# A nanobody against TusB

The target is TusB, a sulfurtransferase complex subunit from Candidatus Methylospira mobilis. Its site combines a largely hydrophobic helical surface with neighbouring strands.

Target sequence: MSTLHLLSQPQALEACLSRAEEGDVVLILGAGALVCRHPEKCATRINLQWRVMRDALEMHGITEARLPHSLQCIDYAAFVDLAAAASRCLSWF

Starting nanobody: QVQLVESGGGLVQAGGSLRLSCAASGFTFPIIMMAWYRQAPGKEREWVAAIIVEAGVTKYADSVKGRFTISRDNAKNTVYLQMNSLKPEDTAVYYCYVLADEQYWGQGTQVTVSA

This is the structural model for those sequences.
Amino acid sequence: MSTLHLLSQPQALEACLSRAEEGDVVLILGAGALVCRHPEKCATRINLQWRVMRDALEMHGITEARLPHSLQCIDYAAFVDLAAAASRCLSWF
Amino acid sequence: QVQLVESGGGLVQAGGSLRLSCAASGFTFPIIMMAWYRQAPGKEREWVAAIIVEAGVTKYADSVKGRFTISRDNAKNTVYLQMNSLKPEDTAVYYCYVLADEQYWGQGTQVTVSA
Repeated sequence: MSTLHLLSQPQALEACLSRAEEGDVVLILGAGALVCRHPEKCATRINLQWRVMRDALEMHGITEARLPHSLQCIDYAAFVDLAAAASRCLSWF
Repeated sequence: QVQLVESGGGLVQAGGSLRLSCAASGFTFPIIMMAWYRQAPGKEREWVAAIIVEAGVTKYADSVKGRFTISRDNAKNTVYLQMNSLKPEDTAVYYCYVLADEQYWGQGTQVTVSA
């Protein structure tokens, strides 16, 4: 029973983290991928699952191999699976 | 006021076809994903097909691949599910799903496939 948070803009990160709860998933998409240039900003005291869209990384020239393994890169098939598994979804932009 | 209105359900013989429609209105935020879910009696609701609006990417559950097609009419903000080669196990209430600022569910439309 977890919330899927969709982060599509880097400036929405703080608001997203203020609402996230233990075990929630944060999926980074679109311009939100700019957060991945400073992944230390994703550090929290609660345990969150982090995912980032591959096409978002490519769009912003961010190399997947240089990300911490905690930022798992996914495609749209996995995005659909995350949405289907979540009890609710919230968008941050 | 967000509204999702499903239509197109009904009774059909195995091997037949149906086309479901879901008209979406009242959205003030960009729609990220539109999808169809279904729930058979005594079972959990399961995902069937999805379309990621911006990318145009579609995905299907293994049980419906090759038989069902999801599509979208951008001008009318309507998502469709073309269901071909229907089987009795496709019998379920089919729900429209829209992901925008949050997730939204339709009221459901019954599909019944007789042997």

Numbering runs sequentially along each chain, not by an antibody scheme. All structures and binding changes here are computed predictions, not laboratory observations.

The nanobody's CDR2 covers target Y76 to D81 in the helix, while CDR3 follows target S87 to S91. Each step substitutes binder residues in the reference, the best design so far, and is compared with it.

## The helical surface and its surroundings

Step 1 is I32P, in CDR1, where the isoleucine rests against target F79. Predicted affinity falls sharply. The proline only grazes target L6, L29 and S91, although binder P30 gains contact with target F93. Proline probably cannot reach F79 and may distort the loop.

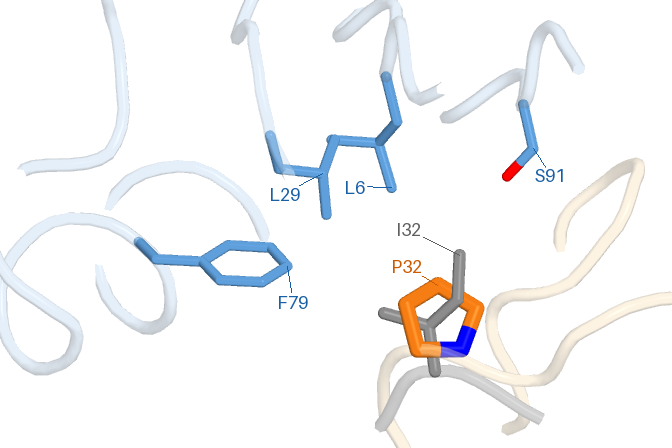
I32P near target L6, L29, F79 and S91, with the old side chain gray, the new one orange and target residues blue. Each close-up shows one of several predicted models, with close polar atoms joined by dashes; the text goes by what most predictions agree on, which may be fewer bonds.

Step 2 combines K59S and Q103L. In CDR2, K59 lies on target A77 and V80 and forms a salt bridge with D81. In CDR3, Q103 touches target R88 and C89 and hydrogen-bonds to the S87 and C89 backbone. The pair is expected to hurt badly, and no reliable pose emerges. Serine lacks the charge and leucine the polar tip, so either could be responsible.

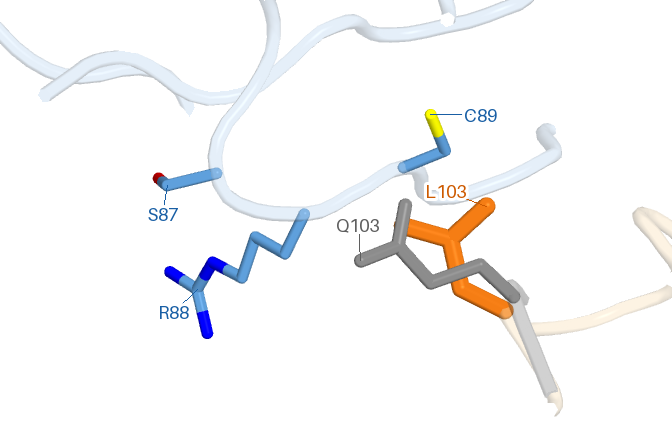
Q103L, laid onto the earlier pose, beside target S87, R88 and C89.

Step 3 pairs I32H with I52Y in CDR2. Both isoleucines contact target F79, and I52 also meets Y76. Predicted affinity drops steeply, leaving the binder's placement uncertain. Two rings may crowd this aromatic patch, but their effects cannot be separated.

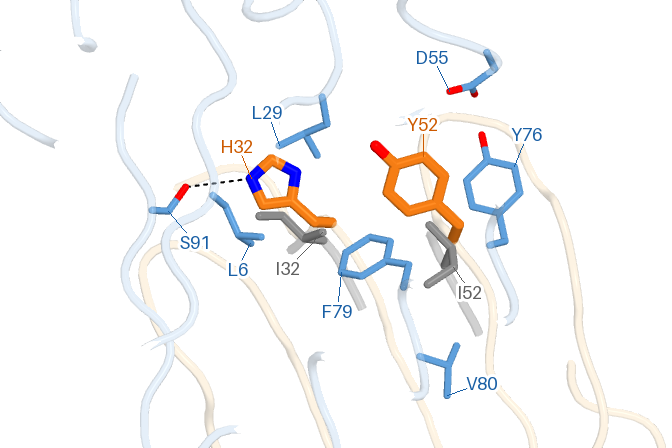
I32H and I52Y around target Y76, F79 and V80.

Step 4, V57S, replaces a CDR2 valine that leans on target Y76. This is expected to hurt. Serine hardly reaches the ring, and the lost nonpolar contact apparently outweighs a new one between binder M33 and target V80.

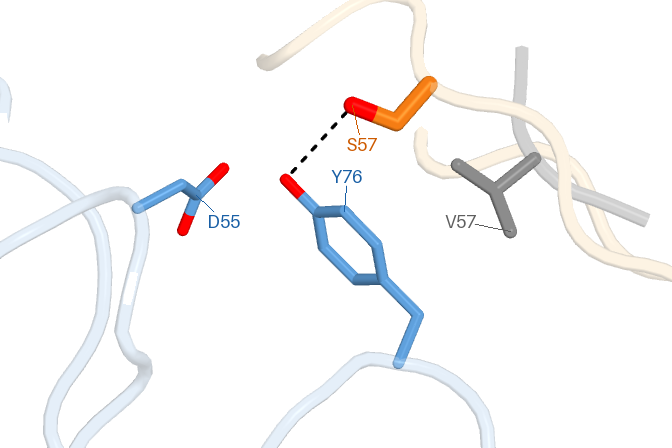
V57S beside target D55 and Y76.

Step 5 makes I32M and A55W, at residues touching target F79 and Y76 respectively. Predicted affinity falls a long way, with no dependable pose. Tryptophan may be too bulky for this CDR2 position, though the methionine could also be at fault.

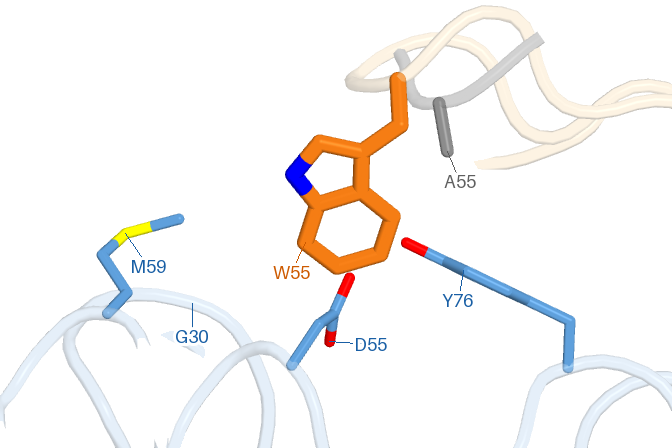
A55W among target G30, D55, M59 and Y76.

## Between helix and strand

Step 6 is L99Y. This CDR3 leucine nestles among target L6, F79 and C89. The substitution is expected to hurt severely, and the complex cannot be placed with confidence. A rigid, hydroxyl-bearing ring probably fits this nonpolar hollow poorly.

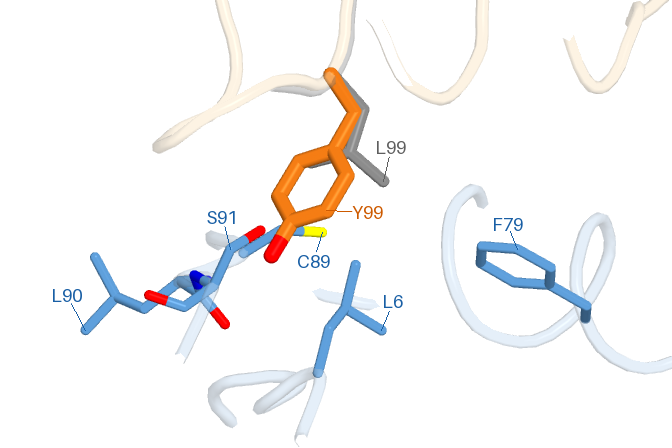
L99Y, laid onto the earlier pose, near target L6, F79, C89 and S91.

Step 7, M33Q, changes a CDR1 methionine lying against target A83. Predicted affinity rises, and this variant becomes the reference. The glutamine only brushes target F79, V80 and A83, while binder Q103 loses its bond to the target S87 backbone. These contacts do not explain the gain.

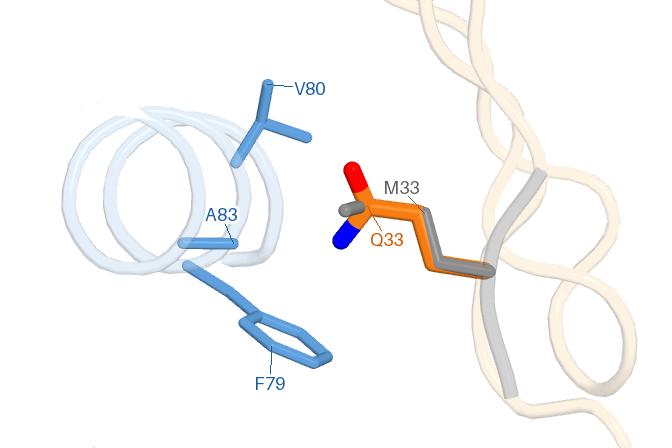
M33Q facing target F79, V80 and A83.

Step 8 tries L99R at the leucine surrounded by target L6, F79 and C89. A large fall in predicted affinity follows, without a trustworthy pose. Burying a charge is costly, and both arginine and tyrosine are likely too large and polar here.

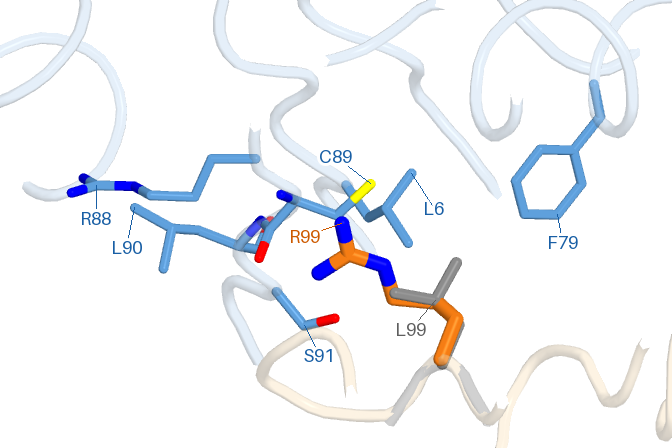
L99R, laid onto the earlier pose, near target L6, F79, R88 and C89.

Step 9 is E102Y, at a CDR3 glutamate that skims target C89 and L90. Predicted affinity falls. The tyrosine does settle against L90, so the contacts leave the loss unexplained.

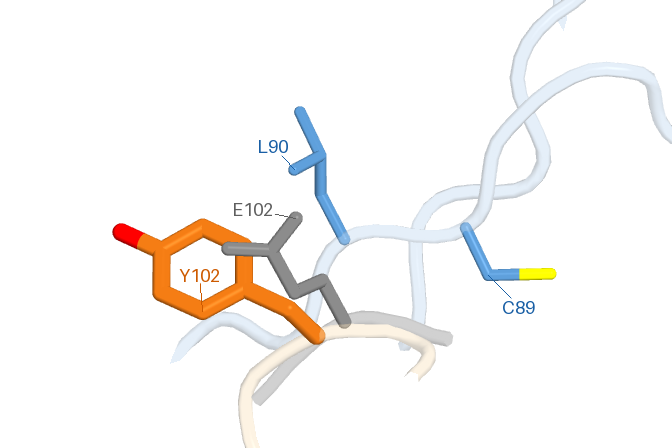
E102Y alongside target C89 and L90.

Step 10, Y97D, alters the base of CDR3, where tyrosine lightly touches target A83 and C89. It is expected to hurt. Aspartate makes no lasting contact, binder Y37 leaves target A84, and binder Q103 loses target R88 and its bond to the C89 backbone. The cost may therefore come through neighbouring residues.

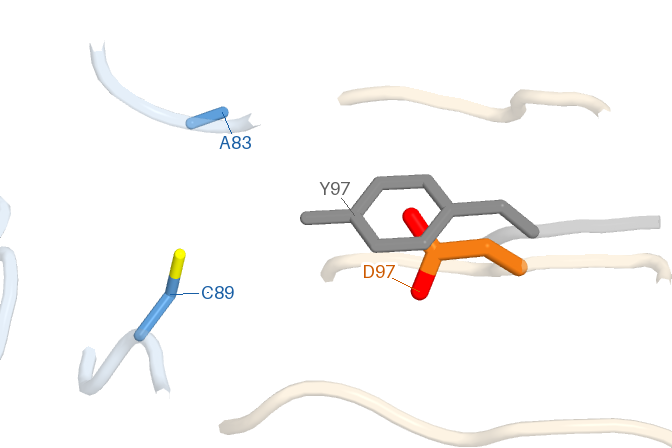
Y97D near target A83 and C89.

Step 11 joins A55P, at the alanine against target Y76, with L99R, at the leucine among target L6, F79 and C89. Predicted affinity plunges and the pose is unresolved. L99R alone does the same, so little can be learned about the proline.

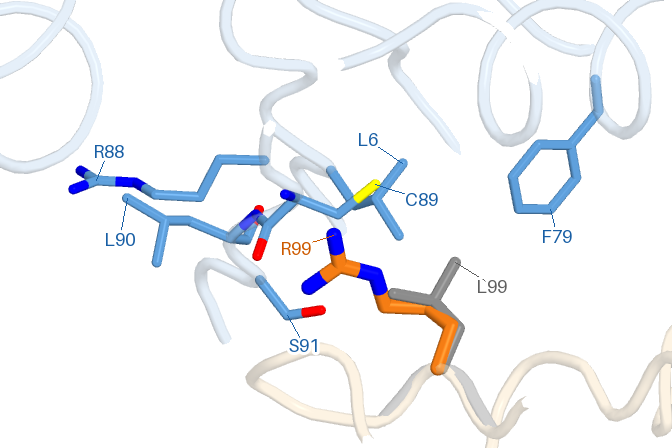
L99R, laid onto the earlier pose, by target L6, F79, C89 and S91.

## The strand edge and the rim of the helix

Step 12 combines F29I and D101H. F29 in CDR1 contacts target F93, and D101 in CDR3 makes a backbone-to-backbone hydrogen bond with target S91. Together they lower predicted affinity. Both interactions survive, so neither the cause nor the responsible substitution is evident.

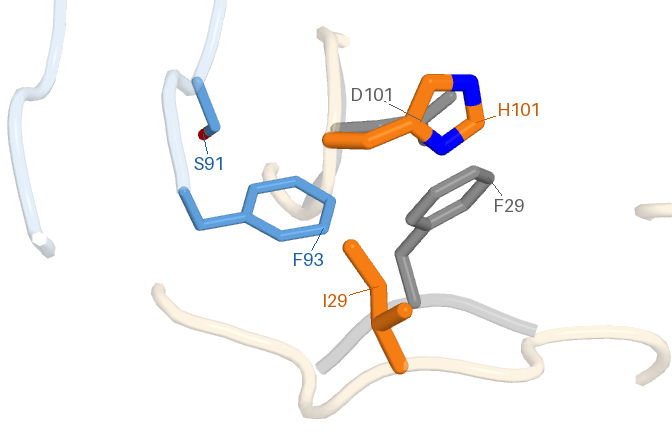
F29I and D101H with target S91 and F93.

Step 13 is I52K, at the isoleucine spanning target Y76 and F79. It is expected to hurt greatly. Lysine keeps Y76 and forms a salt bridge with target D55, but gives up F79. Binder Q33 gains a hydrogen bond to target Y76, while binder A55 loses that ring. The new polar contacts seem a poor exchange for hydrophobic packing.

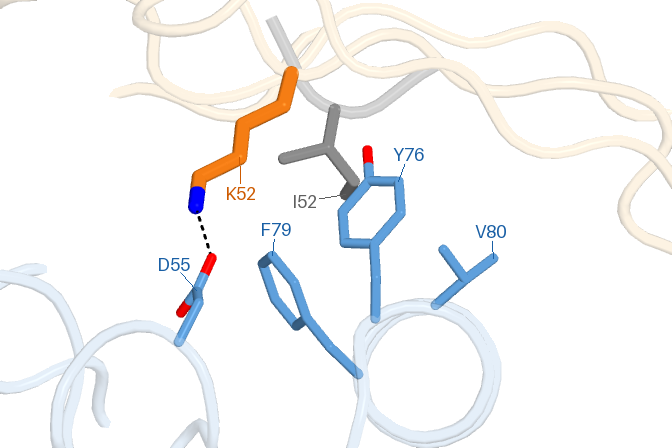
I52K among target D55, Y76, F79 and V80.

Step 14, A100H, changes a CDR3 alanine hydrogen-bonded to target S91 through the backbone. Predicted affinity falls heavily. The bond persists, so the contacts offer no explanation, though a larger side chain might strain the loop.

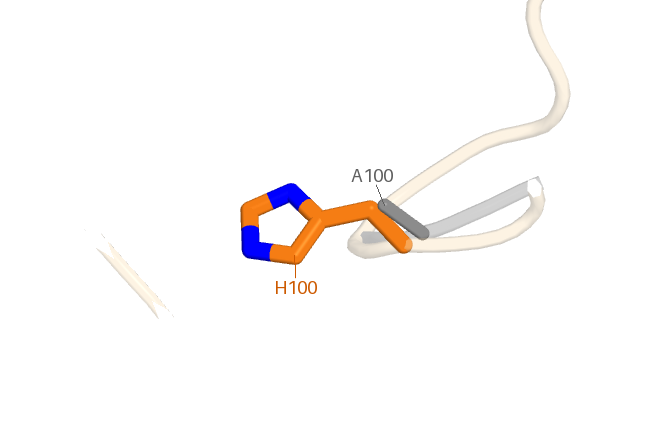
A100H, with no target residue close enough to be drawn.

Step 15 makes Y97I, replacing the tyrosine in light contact with target A83 and C89. Predicted affinity declines. Isoleucine finds no stable partner, and binder Q103 again loses target R88 and the C89 bond. Since aspartate behaves similarly, charge alone is unlikely to be the problem.

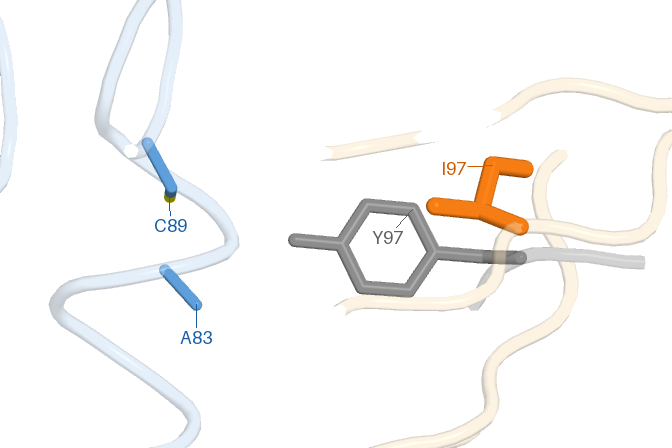
Y97I near target A83 and C89.

## CDR2 and CDR3 on either side of the helix

Step 16 pairs V57Y with E102Y. The valine touches target Y76, and the glutamate grazes target C89 and L90. The combination is expected to help, and both substitutions enter the reference. Binder Y57 spreads over target Y76, A77 and V80, while binder Y102 lies against target R88. Because E102Y alone lowers predicted affinity, broader coverage of the helix is the likelier cause. However, V57Y is not tested alone, and Y102 has a different partner here.

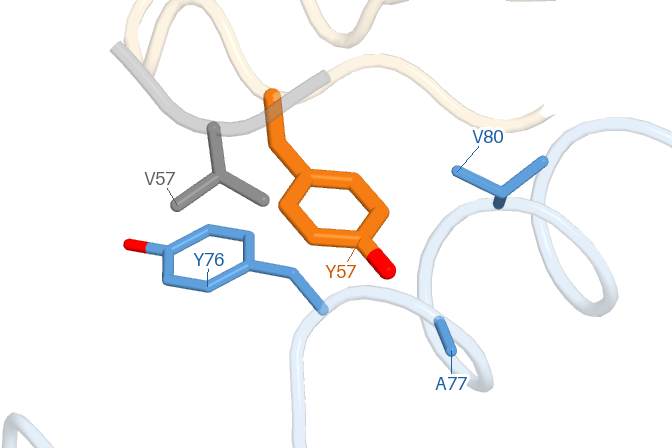
V57Y over target Y76, A77 and V80.

Step 17 is Y97G, at a tyrosine now just brushing target A83. Predicted affinity rises, and the glycine is carried forward. It makes no steady contact itself, but binder Q33 and Q103 gain hydrogen bonds to the backbone of target V80 and A83 respectively, and binder L99 reaches target A86. Removing the side chain may let these neighbours settle in a way aspartate and isoleucine do not, although those were tried in an earlier reference.

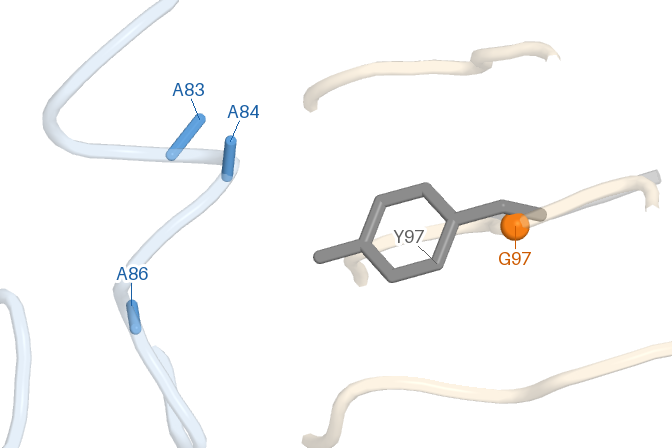
Y97G near target A83, A84 and A86.

Step 18, A55N, replaces the alanine resting on target Y76. It is expected to hurt. Asparagine scarcely meets the ring, and the binder shifts. Its F29, W47 and A50 gain target F93, A84 and V80 respectively, but its I32 loses target L6 and its Q33 loses both packing and hydrogen bonding with target V80. A larger, polar group may sit poorly against Y76.

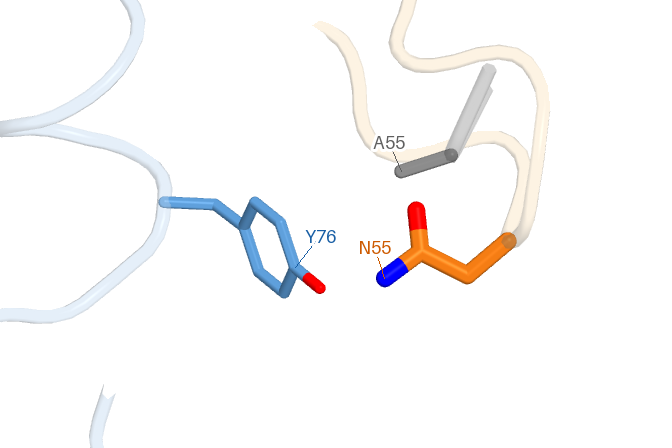
A55N beside target Y76.

Step 19 is D101Q, where the aspartate's backbone now pairs with that of target C89. Predicted affinity falls. The pose moves and the pairing switches to target S91. Binder W47, A50 and L99 pick up target A84, V80 and L6 respectively, while binder Q33 loses target V80 and A83. Aspartate may help maintain a loop shape that keeps Q33 against the helix.

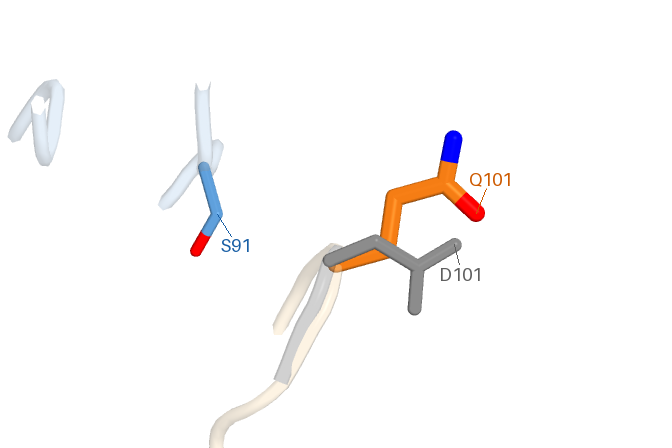
D101Q near target S91, with the old binder laid onto the new pose.

## The assembled interface

The best design is the reference from step 17, carrying M33Q, V57Y, Y97G and E102Y. Its predicted affinity is far above the starting nanobody's, and its interface is modelled with confidence.

Final sequence: QVQLVESGGGLVQAGGSLRLSCAASGFTFPIIQMAWYRQAPGKEREWVAAIIVEAGYTKYADSVKGRFTISRDNAKNTVYLQMNSLKPEDTAVYYCGVLADYQYWGQGTQVTVSA

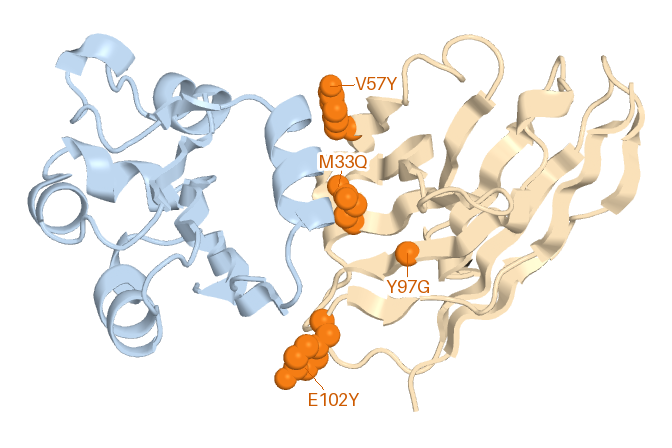
The final complex, with the target pale blue, the binder pale orange and side chains that differ from the start as orange spheres.

The predictions favor hydrophobic coverage of target Y76, F79, V80 and A83. On the binder, that means aliphatic side chains at I32, I52 and L99, a small alanine at 55, and probably a broad aromatic ring at 57.

They also favor polar groups that meet the target's backbone. Binder Q33 bonds to target V80, binder Q103 to target A83, A86 and S87, and binder D101 to target C89, with glycine at 97 apparently making room. Binder K59 supplies a salt bridge to target D81, although neither it nor Q103 is tested alone.

The substitutions to avoid, by these predictions, are proline at 32, lysine at 52, large polar residues at 99 and histidine at 100. Serine at 57, asparagine at 55, aspartate or isoleucine at 97, glutamine at 101 and tyrosine at 102 on its own carry smaller predicted costs.